A tryptophan on a β-strand marks one edge of this site on a 2'-5' RNA ligase family protein from Variovorax. Beside it, strands and a helix present a largely nonpolar surface with charged residues at the rim. The binder was a helical miniprotein of 63 residues. Nothing here was measured: the structures and the effects on binding are all computational predictions.

Target sequence: MTSLFFALHPDAAAAAQAAELAQRLRAAHGLASLATDPRRLHVTLHHLGAWPELPAGIAIGALQAAASLQGAAFEIRFDGVASFRSRARKHPLVLLGRAPMPALQGFRRDLGAALRLQGLAAEAGEFTPHMTLLRDERLLPEQSVDPIAWMARKFVLLQSLVGERRYVALGHWPLQG

Starting binder: SRELRENIKLFNFITHAFENASDEEELEGAKIAIRLHIKYLKENSDSEVAKEMIETNEEELKR

This is the structural model for those sequences.
Amino acid sequence: MTSLFFALHPDAAAAAQAAELAQRLRAAHGLASLATDPRRLHVTLHHLGAWPELPAGIAIGALQAAASLQGAAFEIRFDGVASFRSRARKHPLVLLGRAPMPALQGFRRDLGAALRLQGLAAEAGEFTPHMTLLRDERLLPEQSVDPIAWMARKFVLLQSLVGERRYVALGHWPLQG
Amino acid sequence: SRELRENIKLFNFITHAFENASDEEELEGAKIAIRLHIKYLKENSDSEVAKEMIETNEEELKR
């Protein structure tokens, strides 16, 4: 089973801050689950699906959609953490922003439109930017944290493989600025 | 002809990424993208330009 998605990576400093925060939250709340490997930290823009084998047409359409976009760099700023209730046993504990991020929202919308022009499904509905720190059986209430922020200067197309603990980047594109 | 131009642009993008990969993870991703593009062209094009791109990519994957 494999999946394909567009994402933003935190920069090195933001990734380190997120990893440190995850460890503090684990200790403070007695969470048994391991924090996300910092190398896997990301903000998902569009999830394109999951399949036994990656369809060539979908992958090529995604690459072509990305190639059609030009965009400026923009700030990602997260200042809260909360659990997202899941049907699965473990719930994502995520960084999220409590103020709007309109440049990110606009870019995500433009990428979605480019994907649809390539004939790919791209959700046009509500987008809640977030970065998963860990998944745990316990739910934490929303709480404020010291801000973690970075400039998004590229976006990536990632493949996830079942049994692999890493993502493979099929392409990446700059955001200018 | 627009579709052909888009595939030529993609071919150039993917082969550039393959040729300039700086580590094993970048090389792995570029190889996967090349294989996907070969498969796509075989499934969706009979043009001589597509056949040339396929042949070039297959040789690149060998070295």

In the starting model, the binder's first helix laid L10 against the target's I60, L63 and Q64, and F13 against its W173. From the second helix, I32 met target L170, while L36, H37 and Y40 covered the target surface between L54 and I60. Binder E28 and K39 formed salt bridges with target R166 and E53, respectively. Every change below was made in the binder.

Trial 1 combined A33M and Y40E, and predicted binding was greatly reduced. No reliable complex emerged. Y40 had covered the target's A56, G57 and I60, a nonpolar patch where a carboxylate would probably lose water without finding a partner. A33 had only grazed target L170, so methionine may also have been too large.

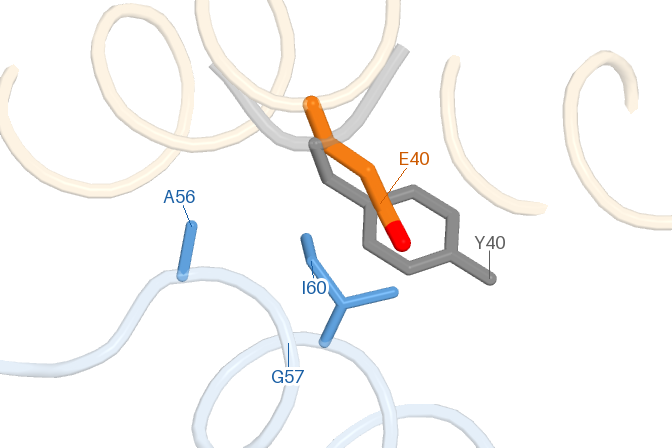
Y40E beside target A56, G57 and I60, with the old side chain gray, the new one orange and target residues blue. In every panel, a dashed line is a polar contact in that particular model; some don't hold up in repeat predictions, and the text doesn't count them.

Trial 2, E6S with F13L, was disfavored by the calculation. Serine gained a hydrogen bond to target Q64, which the glutamate had hardly reached. Leucine, however, lost the phenylalanine's contact with target W173 and merely brushed target A67. Giving up the aromatic pairing seemed the likelier cost.

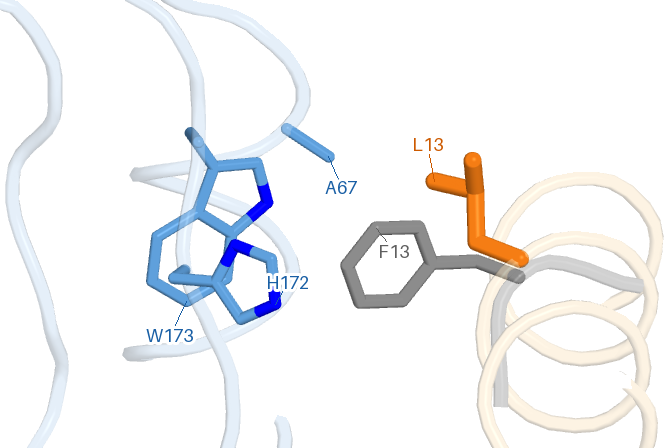
F13L with target A67, H172 and W173.

In trial 3, I14R and Y40A were predicted to impair binding severely. The binder could not be placed with confidence. Alanine removed the ring from the target's A56, G57 and I60, while arginine put a charge where I14 had lightly touched target L63. Either could have been responsible.

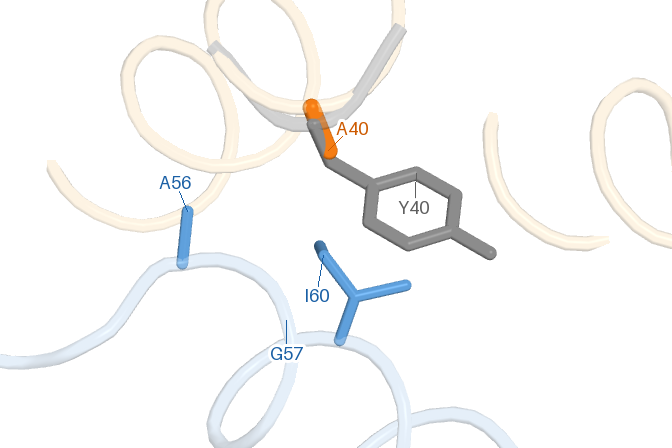
Y40A near target A56, G57 and I60.

Trial 4 paired L36Q with Y40V, and the calculation strongly disfavored it. Again there was no dependable binding mode. L36 had rested on the target's L54, A56 and A59, which offer a glutamine amide little, and valine is much shorter than tyrosine. Two neighboring hydrophobic contacts were probably weakened at once.

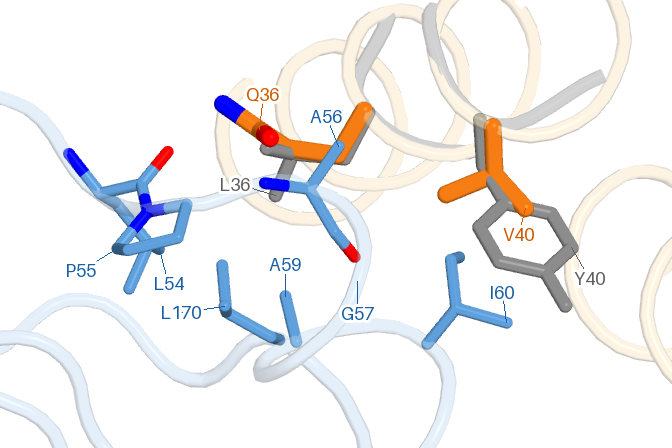
L36Q and Y40V, with the variant laid onto the earlier pose, near target L54, A56, A59 and I60.

With E6P and Y40H in trial 5, predicted binding was reduced. Histidine still reached target I60 but no longer covered A56 and G57, as might be expected of a smaller, more polar ring. Proline gave up the faint contact with target Q64 and may also have disturbed the binder's first helix.

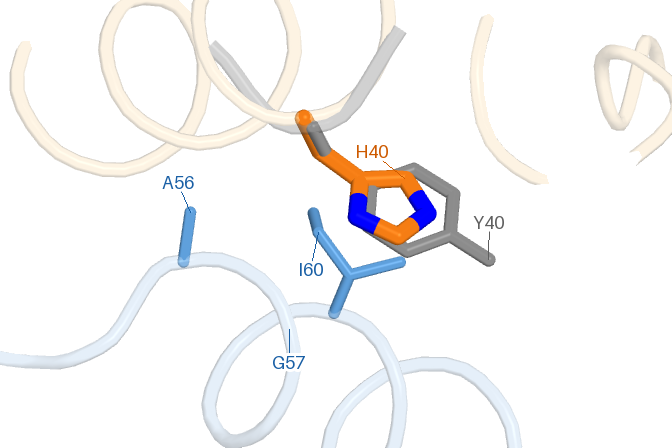
Y40H alongside target A56, G57 and I60.

Trial 6 introduced E25R and E28K, leaving predicted binding essentially unchanged. K28 kept the contact with target V168 and traded the salt bridge to target R166 for one to target E164. R25, at a previously idle position, lay against R166 despite their like charges. This rim carries both signs of charge, which may explain its tolerance. The starting design remained the current lead.

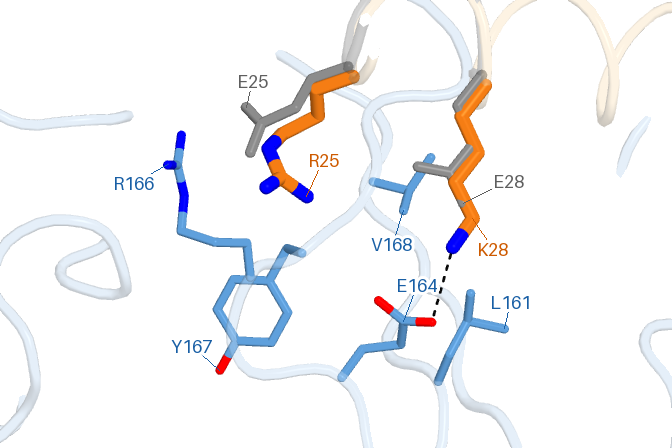
E28K and E25R among target E164, R166 and V168.

Trial 7 brought in A17R and E60G, and predicted binding was improved. A17 had made no lasting contact, but arginine reached from the first helix to hydrogen-bond with the backbone of target A169 and L170. A long side chain rich in donors suits exposed carbonyls along a strand. Binder E26 also gained a hydrogen bond to target H172. Binder position 60, in the third helix, stayed clear of the target, so the arginine was the more plausible cause, though it was not tested alone. Both changes were carried into the current lead.

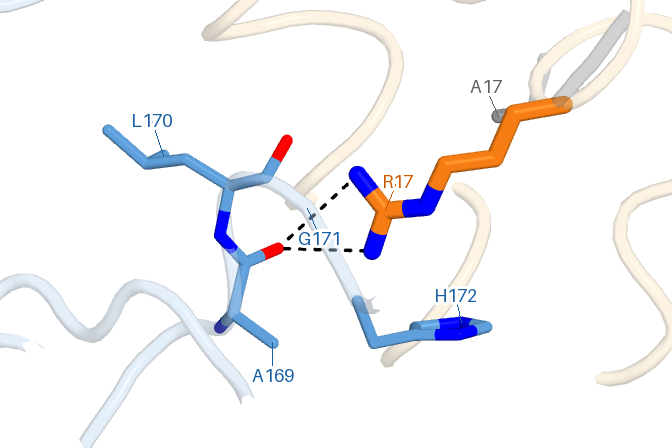
A17R with target A169, L170, G171 and H172.

In trial 8, G29Q and A33V were predicted to impair binding. Both made firmer contacts than their predecessors, Q29 with target V168 and A169, and V33 with target L170. Binder E25 gained a salt bridge to target R166, and binder L36 reached L170. But the binder lost its E26–H172, E28–V168 and I32–L170 contacts with the target. The extra bulk may have nudged the second helix out of its seat.

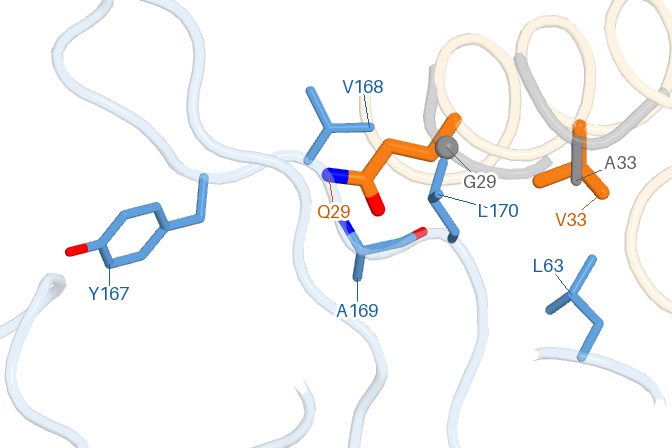
G29Q and A33V facing target V168, A169 and L170.

Trial 9 made E6F and A33L, and predicted binding fell sharply. Phenylalanine settled against target I60 and Q64, and leucine against target L63 and L170. Meanwhile binder L10 left L63, and the hydrogen bonds from binder R17 to target A169 and from binder E26 to target H172 disappeared. As in the previous trial, larger side chains seemed to gain local contact at the expense of the overall fit.

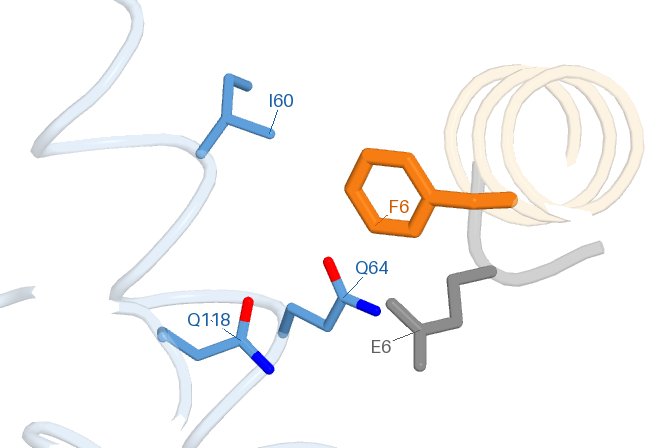
E6F next to target I60, Q64 and Q118.

L36S and Y40F, in trial 10, were heavily disfavored. The binder adopted a different pose, with S36 hydrogen-bonded to target W173 and F40 lying along target residues A169 to H172. Both had abandoned the surface from L54 to I60. Replacing leucine with a small polar residue was the more drastic change, but a role for the missing tyrosine hydroxyl could not be excluded.

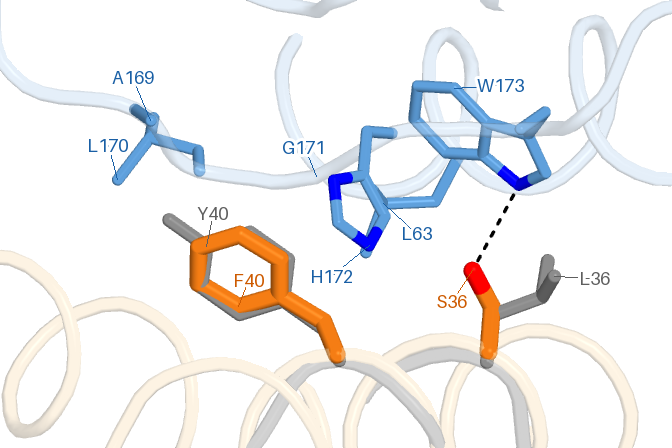
Y40F and L36S, with the old binder laid onto the new pose, near target A169, L170, G171, H172 and W173.

Trial 11, E6K with I14L, was favored by the calculation. K6 made a backbone-mediated hydrogen bond with target Q64, L14 came lightly against target L63 where isoleucine had held no contact in the current lead, and binder L10 picked up Q64. These modest adjustments suggested a better seating of the first helix, without showing which change mattered or that the lysine's charge did. The variant became the current lead.

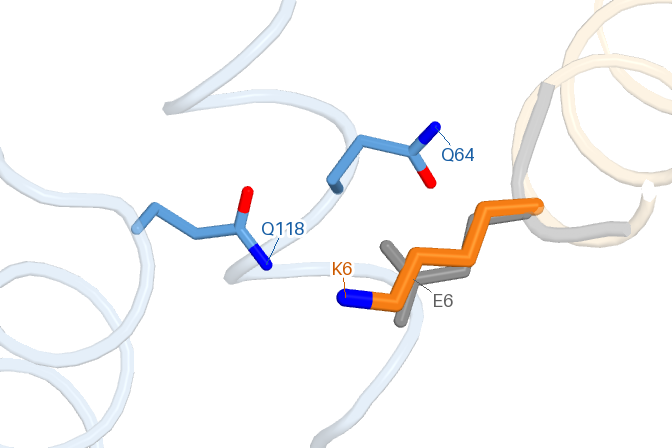
E6K near target Q64 and Q118.

After F13Y and I32T in trial 12, predicted binding was about the same. Tyrosine stayed on target W173, reached G171 and hydrogen-bonded to the backbone of H172. Threonine, β-branched like isoleucine, held target L170 and added V168. Binder E25, E26 and L36 also gained contacts, yet none of this yielded a net advantage, and neither change was kept.

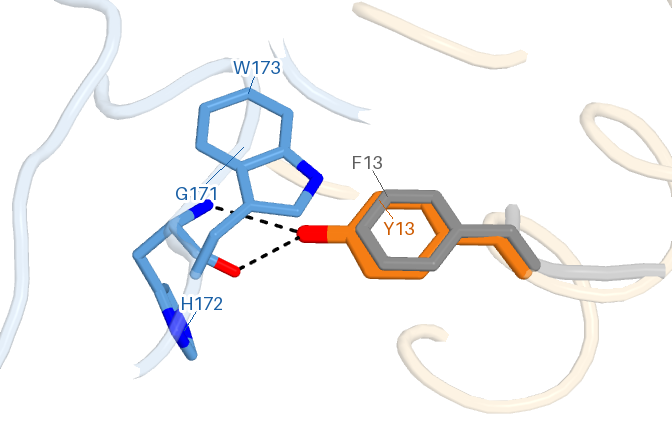
F13Y with target G171, H172 and W173.

Trial 13 joined E28K to Y40A, and predicted binding was reduced. A40 retained only target I60. K28 lost the bridge to target R166 and just skimmed E164 and V168, although binder E25 took over that bridge. The bond between binder K6 and target Q64 also went. Since E28K had been tolerated in trial 6, the missing tyrosine was the stronger suspect.

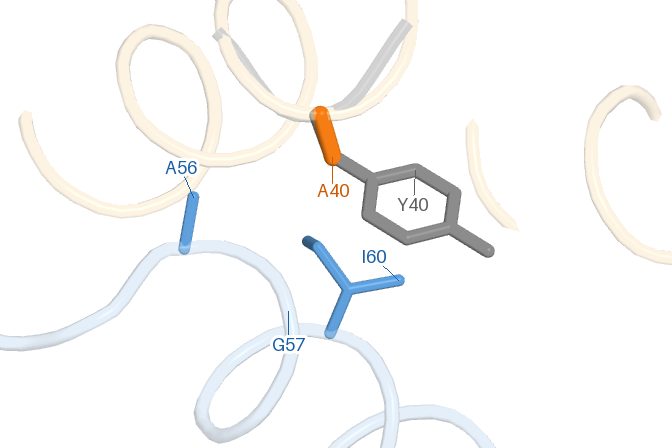
Y40A opposite target A56, G57 and I60.

In trial 14, K6R and E26R were predicted to impair binding greatly. No trustworthy pose was found. K6 had been bonded to target Q64, and E26 to target H172. Reversing the charge at binder position 26 was the less conservative change and could have spoiled the histidine contact, but the contacts did not establish why the loss was so large.

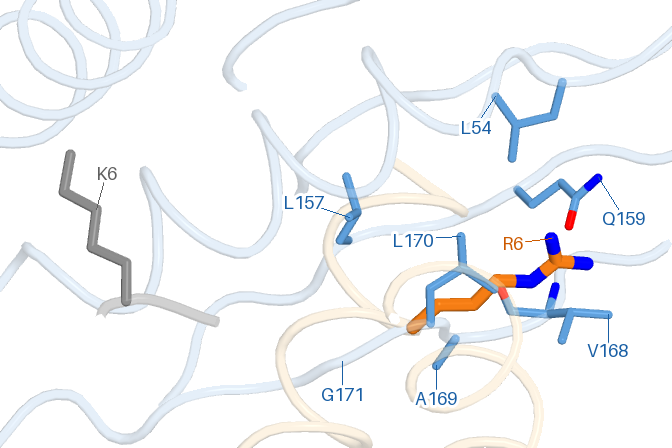
K6R, with the variant laid onto the earlier pose, and target L54, Q159, V168 and L170 among the residues drawn.

Trial 15 tested F13Y with T15V, and predicted binding was effectively unchanged. Tyrosine again lay against target W173 and bonded to the H172 backbone, while binder position 15 stayed off the interface. The added hydrogen bond may only have repaid the cost of taking the hydroxyl out of water.

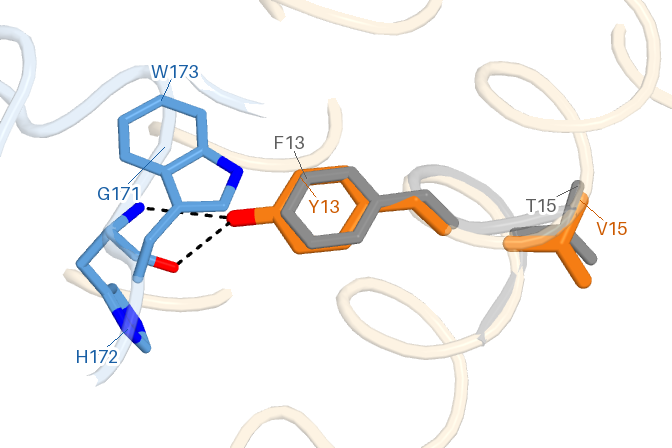
F13Y and T15V, with target G171, H172 and W173.

F13W and E28T, in trial 16, made little difference to predicted binding. The new tryptophan kept the contact with target W173, while threonine gave up the salt bridge to target R166. Binder L36 exchanged target A56 for L170, and binder E26 leaned against target H172. Unless the changes offset each other, the salt bridge was dispensable and another aromatic ring served equally well.

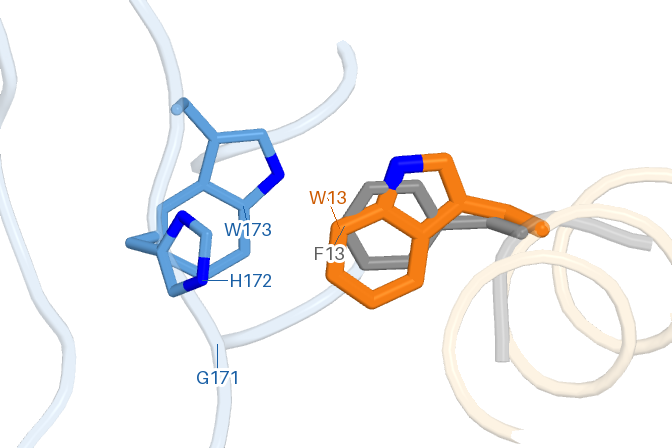
F13W beside target G171, H172 and W173.

The calculation disfavored trial 17, which combined L14I and E28P. Returning to isoleucine removed the light contact with target L63, and proline lost the bridge to target R166, only grazing V168. Because threonine had lost that bridge without evident harm, proline's disruption of the second helix, or the reversion at position 14, seemed a better explanation.

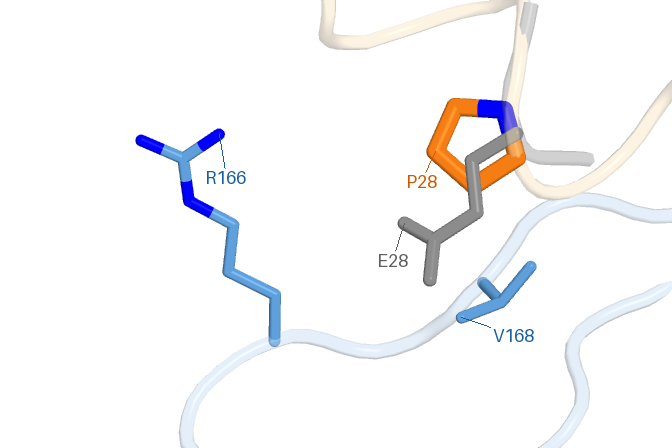
E28P near target R166 and V168.

Trial 18 made R17F and A33E, and predicted binding was much reduced. The complex had no convincing arrangement. A phenyl ring cannot donate arginine's hydrogen bonds to the backbone of target A169 and L170, and glutamate placed a larger, charged group beside the L170 side chain. Both were plausible liabilities.

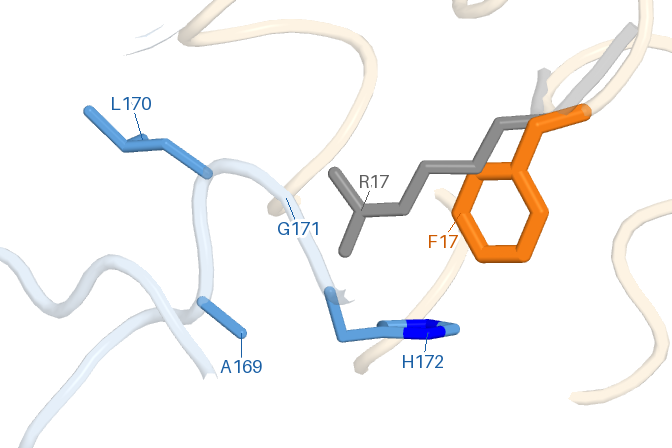
R17F, with the variant laid onto the earlier pose, by target A169, L170, G171 and H172.

The best design overall was the one from trial 11, carrying E6K, I14L, A17R and E60G. Its predicted binding was greatly improved over the start, and its interface was modelled with confidence.

Final binder: SRELRKNIKLFNFLTHRFENASDEEELEGAKIAIRLHIKYLKENSDSEVAKEMIETNEEGLKR

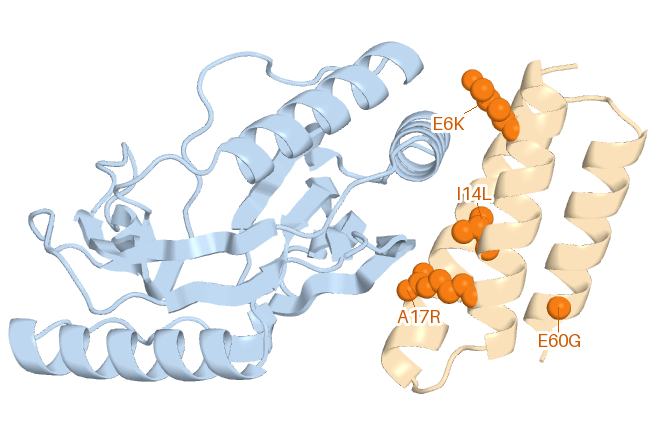
The whole final complex, with the target pale blue, the binder pale orange and side chains that differ from the start as orange spheres.

On this target, the predictions favored a hydrophobic center built from binder L10, L36 and Y40, supported by H37, over the target surface from L54 to Q64. They favored an aromatic ring at binder position 13 against target W173, whether phenylalanine, tyrosine or tryptophan, and isoleucine or threonine at 32 against target L170. Around that center, the preferred design had R17 donating to the target's strand backbone, E26 meeting target H172, K6 by target Q64 and L14 near target L63. Binder K39 bridged to target E53 but was never varied, and the side chain at binder position 28 seemed flexible in charge.

Changes always came in pairs, so individual assignments remain inferences. Even so, every variant that replaced binder Y40 or L36, or enlarged A33, was disfavored. The predictions also argued against bulk at G29, proline in the contacting helices and charge reversal at E26, and favored keeping small residues where the second helix lies close to the target's strand.